# A nanobody interface with a DUF971 domain-containing protein

The target is a DUF971 domain-containing protein from Alphaproteobacteria, possibly one domain of a longer chain. Its site combines an aromatic-rich loop, neighboring strands and adjoining helices. All structures and binding effects described here are computed, not measured.

Target sequence: MSSTYQSFRIEWQGIRIEIRWAPNWTNSSKYPVAHLELISDGRVKLPVTETGYRSHFTSREAVEEHGGPVAFAIAWLDHEAQSETWQCHVDQGKQLSLF

Starting nanobody (VHH), the first lead: QVQLQESGGGLVQAGGSLRLSCAASGGISDSYYMAWFRQAPGKAREFAAGILWGDGTADYEDSVKGRFTISRDNAKNTMYLQMNSLKPEDTAVYYCAAFDVTLRLPSSPFGQFYYWGKGTQVTVSS

In silico complex, binder last:
């Protein structure tokens, strides 16, 4: 009854992220819904979350078309990282780290 | 075009029960996944329960499993959340949400829940 999660750990833009993936969130063969969670180490900001945790429900097919949950998550992060807000956040972090 | 409106929230003693309703207008089809999320003060919004509209398959967060029951009434385009054995930890704003599992938009390649209600407050006193 409970969904089974697989866990993956990646590094994206220097941030360690746990990706949790439940491909069979629904047991429907016709409309399979999957659950993806992104959890940053130390709960630092990501382009998809201000709090370091993001819950994401989507079709299993969409994730599989990207090559799986890790590839999907990286593509999603890269896509959202194009925002001016994220670019500004990154630039501010670089300036602070000089000292 | 789908509009969601929650009702049924309120104040209840620990151990009590409430039933939330989410009326959907603008057309819900078999391919929709509908869900209840909740947000306690100072916490992230979290999934509580979901249902696939077409076959009624229900899914639950572990912390509510056995206490909450999600259901739907196709004739009324309404989703329900029956909440039993309520605890102070269940205090939150509860949101109804929905997305079409089959919808892929080129402008939103990583789509998720498109439709949200405004939320209904549930407060469980000890």

Numbering is sequential along each chain and follows no antibody scheme. Mutations always refer to the binder, and target residues are identified as such.

## CDR1 and the aromatic contacts

In step 1, p.Tyr33Asn is predicted to strongly disfavor binding. The CDR1 tyrosine hydrogen-bonds to target Trp25 and packs against it, Thr26 and Val33. The variant has no reliable pose, perhaps because asparagine is too small to cover this surface.

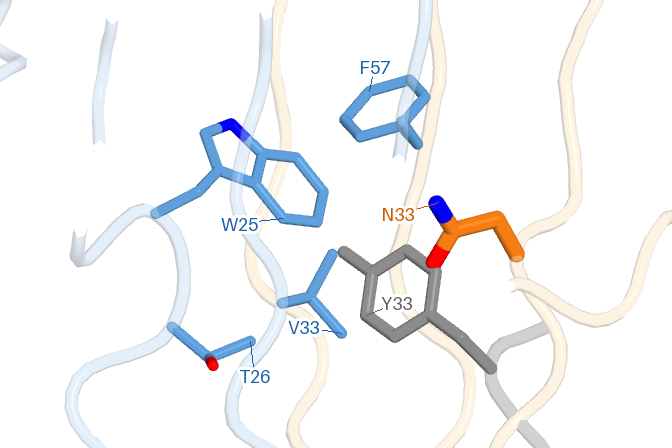
Mutation p.Tyr33Asn near target Trp25, Thr26, Val33 and Phe57, with the old side chain gray, the new one orange and target residues blue. In every panel, a dashed line is a polar contact in that particular model; the text goes by what most predictions agree on, which may be fewer bonds.

For step 2, which pairs p.Ser31Asp with p.Phe113Asn, predicted binding is lower. Binder Ser31 rests against target Tyr31, and Phe113 in CDR3 against target Phe57. Both replacements put more polar groups beside aromatic rings. The variant cannot be placed confidently, and their effects are not separable here.

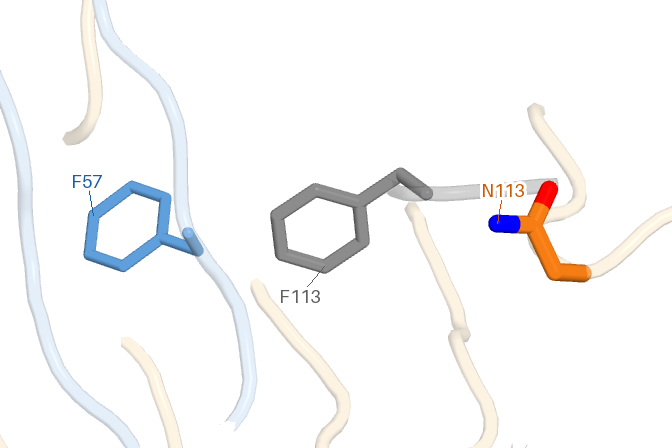
Mutation p.Phe113Asn, overlaid on the earlier pose, beside target Phe57.

After p.Tyr33Trp and p.Tyr114Phe in step 3, the binder is expected to hold the target more tightly than the current lead does. Tryptophan gives up tyrosine's contacts with target Trp25 and Thr26, keeps Val33 and reaches Phe57. Binder position 114 in CDR3, previously without a stable contact, grazes that same phenylalanine.

Some packing is lost elsewhere, but binder Asp55 and the Val101 backbone gain hydrogen bonds to target Ser28 and Ser59, respectively. Neither mutation can be credited alone, and both carry forward.

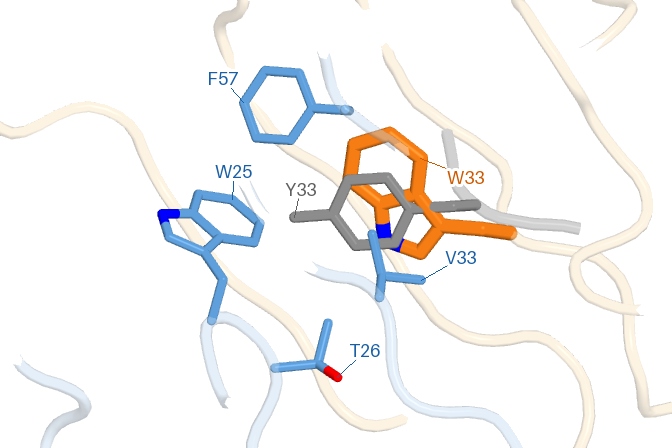
Mutation p.Tyr33Trp among target Trp25, Thr26, Val33 and Phe57.

For the p.Trp33Phe variant in step 4, modelled binding deteriorates sharply. Phenylalanine touches target Trp25 and Phe57 but loses Val33, and the backbone hydrogen bond to target Ser59 disappears. Aromaticity alone appears insufficient, so the greater reach or polar group of tryptophan and tyrosine may matter.

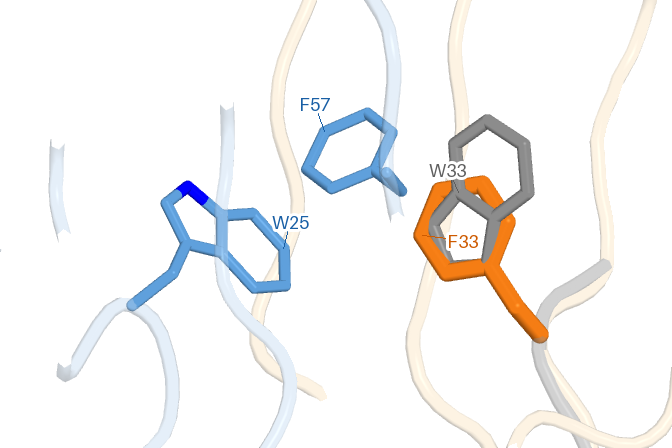
Mutation p.Trp33Phe near target Trp25 and Phe57, with the old binder overlaid on the new pose.

The p.Asp30Asn mutant of step 5 should bind far less avidly than the current lead. The CDR1 aspartate only brushes target Tyr31, yet its neutral counterpart leaves no dependable pose. Charge may matter, but the contacts do not explain the loss.

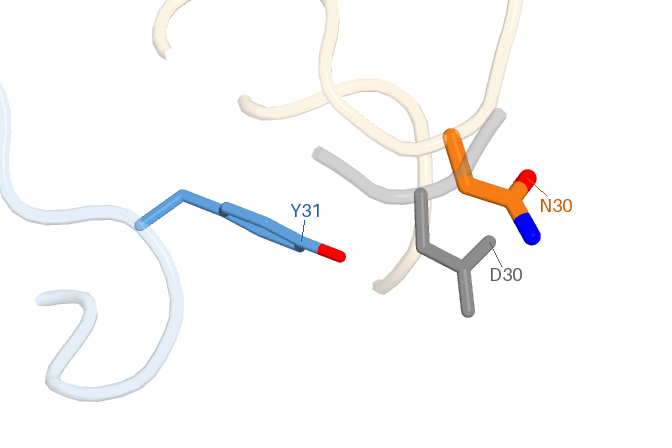
Mutation p.Asp30Asn beside target Tyr31.

## Contacts across the loop, strand and helix

In step 6, p.Thr57Ser with p.Phe99Leu has a neutral predicted influence on binding. In CDR2, threonine's packing on target Asn27 gives way to a glancing serine contact with Ser28. In CDR3, leucine keeps target Thr58 but loses Val33. Binder Trp33 gains target Thr26, possibly offsetting the loss of the Asp55 hydrogen bond. The current lead stays.

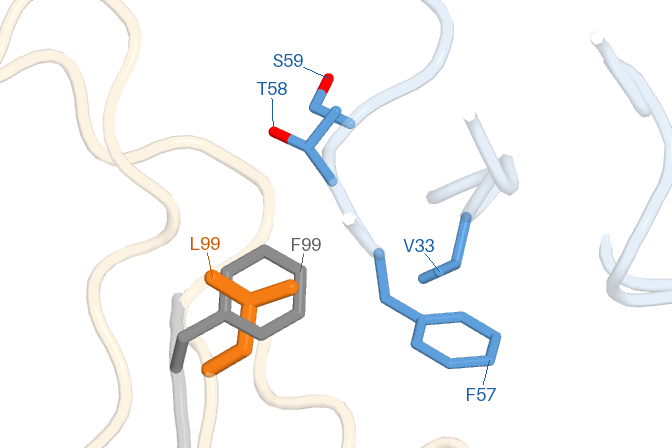
Mutation p.Phe99Leu near target Val33, Phe57, Thr58 and Ser59.

For p.Asp30Gly with p.Arg104Ile in step 7, computed binding is much lower. Arg104 in CDR3 packs on target Ala62 and forms a salt bridge with Glu65, which isoleucine cannot do. Glycine also removes the acid beside target Tyr31. No credible pose emerges, and either mutation could be responsible.

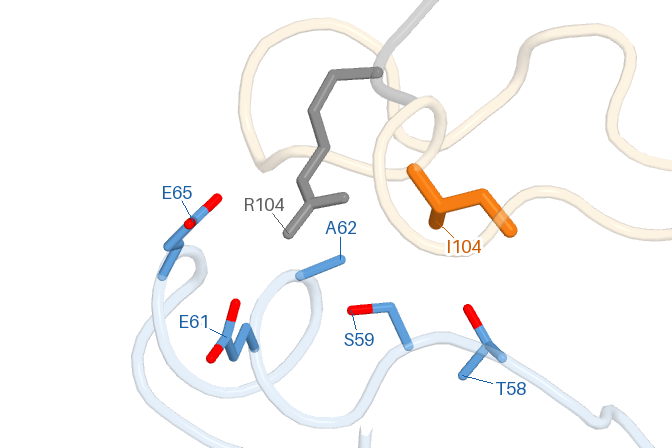
Mutation p.Arg104Ile, overlaid on the earlier pose, near target Glu61, Ala62 and Glu65.

## The target loop around Ser28 and Tyr31

After p.Ser31Ala in step 8, the binder is predicted to hold on more loosely than the current lead. Alanine still packs against target Tyr31, so the contacts offer no explanation. The serine hydroxyl may help shape CDR1.

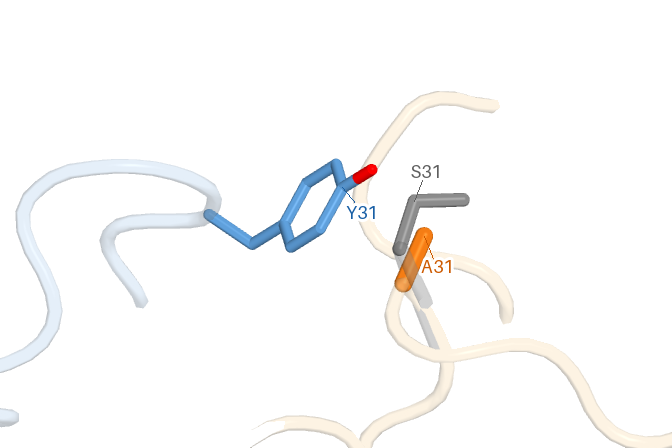
Mutation p.Ser31Ala beside target Tyr31.

For the step 9 variant, p.Asp55Met with p.Phe114Arg, predicted binding deteriorates greatly. Methionine is a poor substitute for the CDR2 aspartate that hydrogen-bonds to target Ser28, and arginine brings charge to a light contact with target Phe57. The pose is uncertain, and the cost cannot be assigned to either mutation.

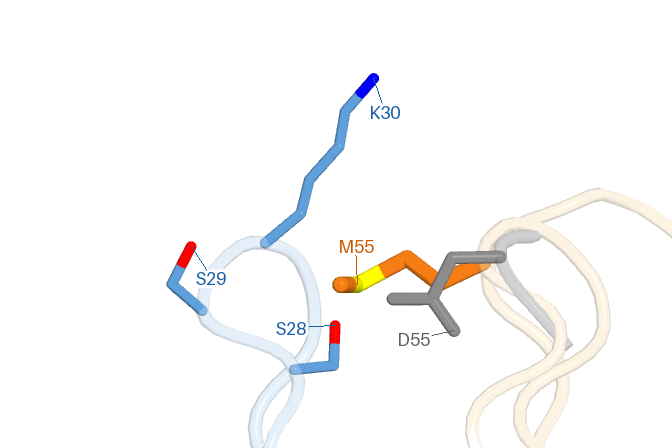
Mutation p.Asp55Met, overlaid on the earlier pose, near target Ser28, Ser29 and Lys30.

The p.Ser31Val mutant of step 10 should bind much less avidly than the current lead. Position 31 loses its contact with target Tyr31 and the binder shifts, with framework Phe47 leaving target Trp25 and Phe57 for Tyr31. Given the alanine result, this position may need a side chain both small and polar.

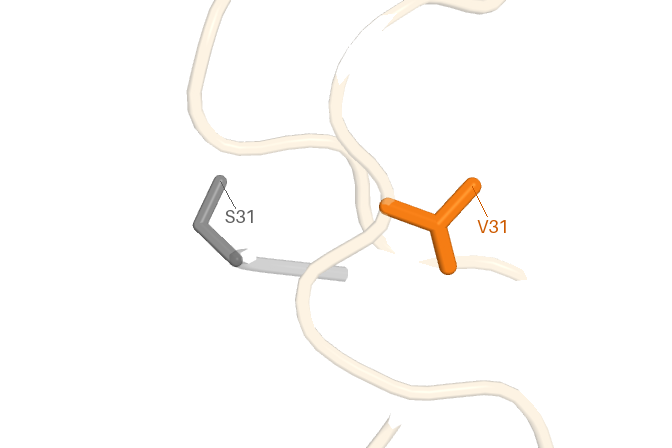
Mutation p.Ser31Val, with the old binder overlaid on the new pose and no target residue close enough to draw.

In step 11, p.Asp55Tyr is predicted to disfavor binding heavily, and the pose becomes unreliable. Like methionine earlier, tyrosine replaces the carboxylate bonded to target Ser28 with a larger, uncharged group, suggesting a preference for an acid.

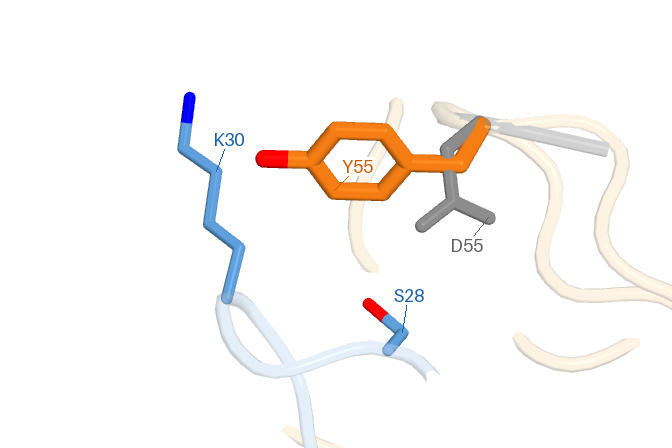
Mutation p.Asp55Tyr, overlaid on the earlier pose, near target Ser28 and Lys30.

## CDR3 and CDR2 on either side of the site

For p.Gly111Asn in step 12, modelled binding is far lower. The CDR3 glycine lightly touches target His56, and asparagine adds only marginal contacts with Trp76 and Glu80. The loop may need glycine's backbone freedom or small size.

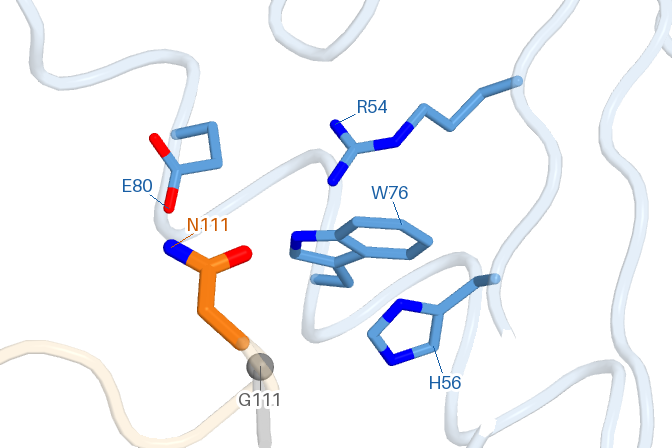
Mutation p.Gly111Asn near target Arg54, His56, Trp76 and Glu80.

After p.Leu52Ile in step 13, the binder is expected to hold on more tightly than the current lead. This CDR2 residue keeps its packing on target Tyr31 and adds Ser28, while binder Asp30 settles against the same tyrosine. Branching nearer the backbone may fit the target loop better. The mutation carries forward.

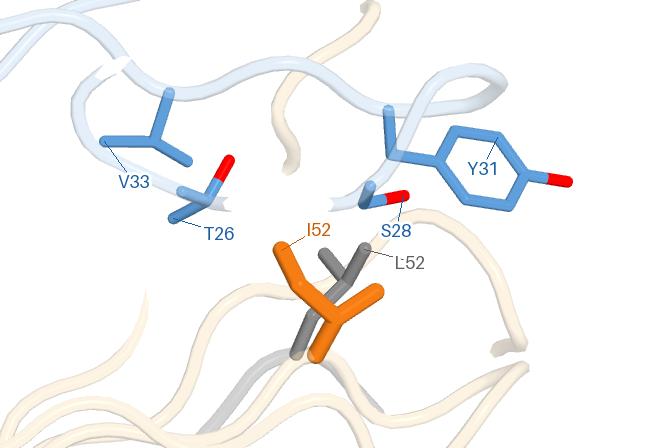
Mutation p.Leu52Ile among target Thr26, Ser28, Tyr31 and Val33.

For p.Phe113Asn alone in step 14, predicted binding deteriorates. Neither side chain contacts the target consistently in this background, but the Val101 backbone loses its hydrogen bond to target Ser59. The phenylalanine may therefore support the shape of CDR3.

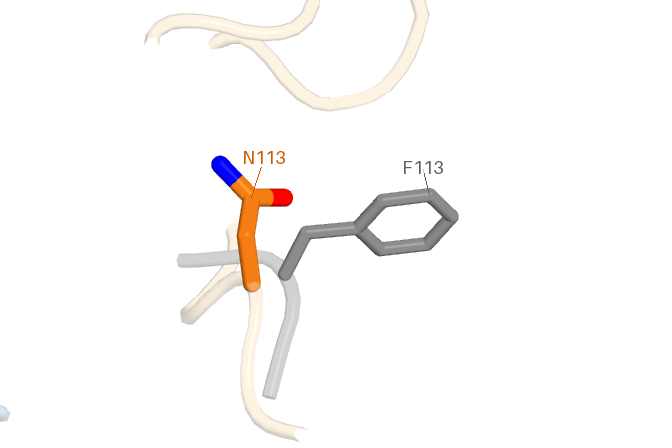
Mutation p.Phe113Asn, with no target residue close enough to draw.

## The edges of the interface

The p.Ser31Asp mutant of step 15 should bind less avidly than the current lead. Aspartate still meets target Tyr31, but binder Thr102 loses its contact with that ring. Together with alanine and valine, this suggests a preference for a small, polar, uncharged residue.

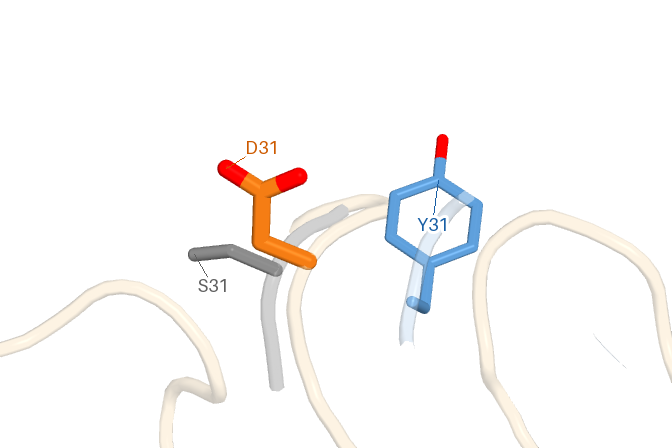
Mutation p.Ser31Asp beside target Tyr31.

In step 16, p.Ser108Pro has a neutral predicted influence on binding. Neither residue at this CDR3 position makes a lasting target contact. Binder Phe110 loses its backbone hydrogen bond to target His56 at no evident net cost. The current lead is retained.

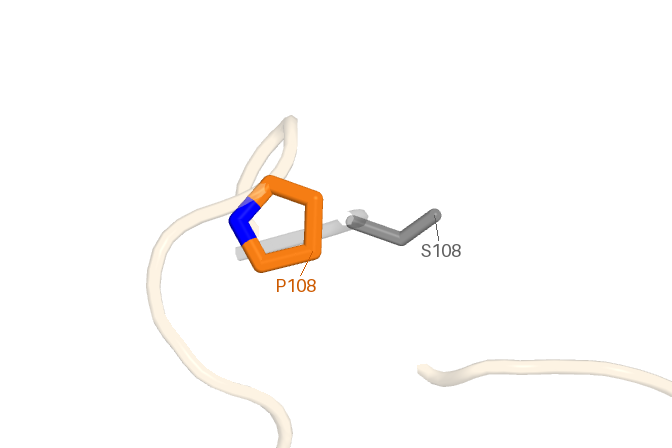
Mutation p.Ser108Pro, with no target residue near enough to show.

For p.Asp55Glu in step 17, computed binding is steady. Glutamate preserves both the charge and the hydrogen bond to target Ser28, unlike what would be expected of methionine or tyrosine. A carboxylate seems more important than exact length, possibly helped by nearby target Lys30. The current lead keeps aspartate.

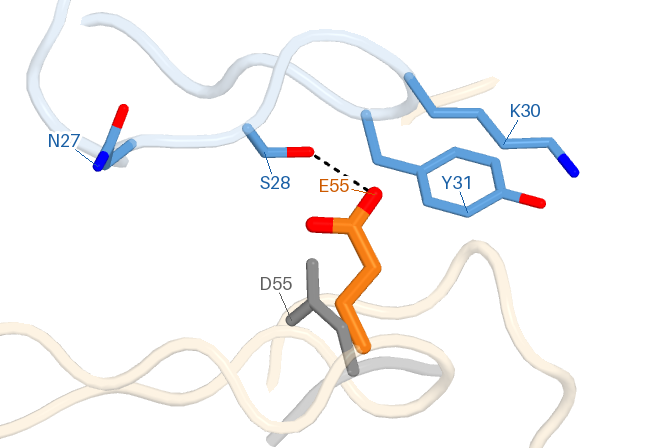
Mutation p.Asp55Glu near target Asn27, Ser28, Lys30 and Tyr31.

## CDR3 against the helices

After p.Phe110Thr in step 18, the binder is predicted to hold on more tightly than the current lead. Phenylalanine packs against target His66, Phe72, Ala75, Trp76 and His79, and its backbone hydrogen-bonds to His56. Threonine lacks that bond and packs on target His56, Phe72 and Trp76, while binder Pro109 gains Trp76. The smaller residue may let the loop seat better. The mutation carries forward.

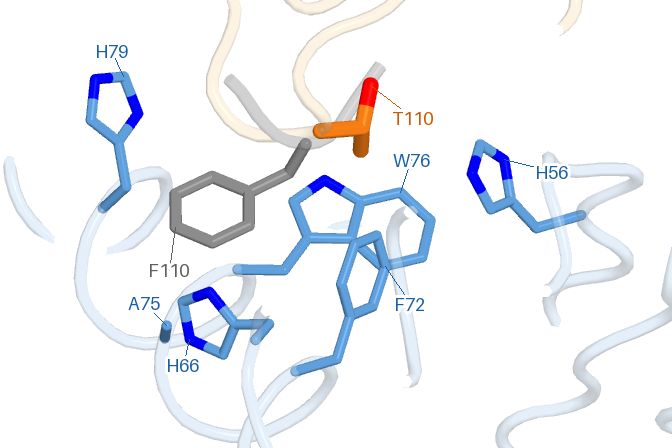
Mutation p.Phe110Thr among target His56, His66, Phe72, Ala75, Trp76 and His79.

For p.Ser108Pro on this new background in step 19, predicted binding deteriorates sharply. Proline reaches target His79, where serine had no stable contact, and the pose shifts. Binder Pro109 loses target His79, Val101 loses its packing on target Ser59, and Arg104 leaves target Ala62. A backbone restriction tolerated alongside Phe110 apparently conflicts with the loop arrangement around Thr110.

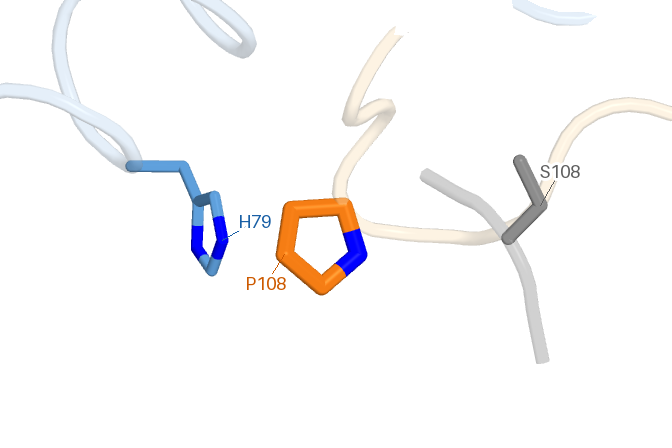
Mutation p.Ser108Pro beside target His79, with the old binder overlaid on the new pose.

## What the target wants from a binder

The best design is the step 18 lead, carrying p.Tyr33Trp, p.Leu52Ile, p.Phe110Thr and p.Tyr114Phe. It has a confidently modelled interface and is predicted to bind far better than the start.

Final sequence: QVQLQESGGGLVQAGGSLRLSCAASGGISDSYWMAWFRQAPGKAREFAAGIIWGDGTADYEDSVKGRFTISRDNAKNTMYLQMNSLKPEDTAVYYCAAFDVTLRLPSSPTGQFFYWGKGTQVTVSS

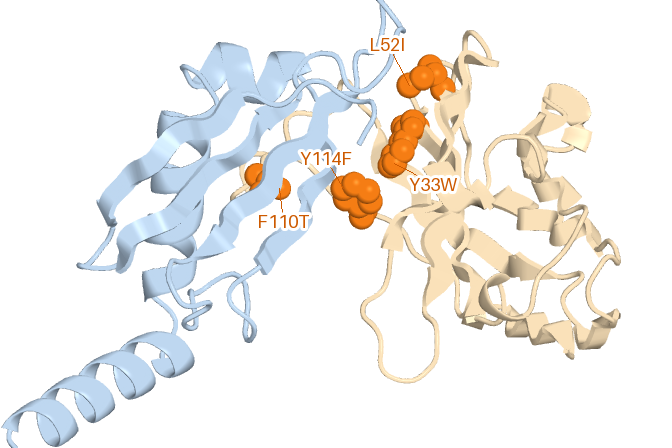
The final complex, with the target pale blue, the binder pale orange and side chains that differ from the start as orange spheres.

The predictions favor an aromatic center. Binder Trp33 covers target Trp25, Val33 and Phe57, and binder Phe37, Phe47 and Phe114 also meet that phenylalanine. Along the target loop, they favor binder Asp30 and a small, polar Ser31 beside target Tyr31, a branched Ile52, and an acid at position 55 to bond with target Ser28.

In CDR3, the favored design bonds the Val101 backbone to target Ser59, pairs Arg104 with target Glu65, and sets a compact Thr110 against target His56, Phe72 and Trp76. Binder Gly111 and Phe113 appear worth keeping despite little direct contact.

The predictions argue against asparagine or phenylalanine at binder position 33, removing the acids at 30 or 55, replacing Ser31 with alanine, valine or aspartate, asparagine at 111 or 113, and proline at 108 alongside Thr110.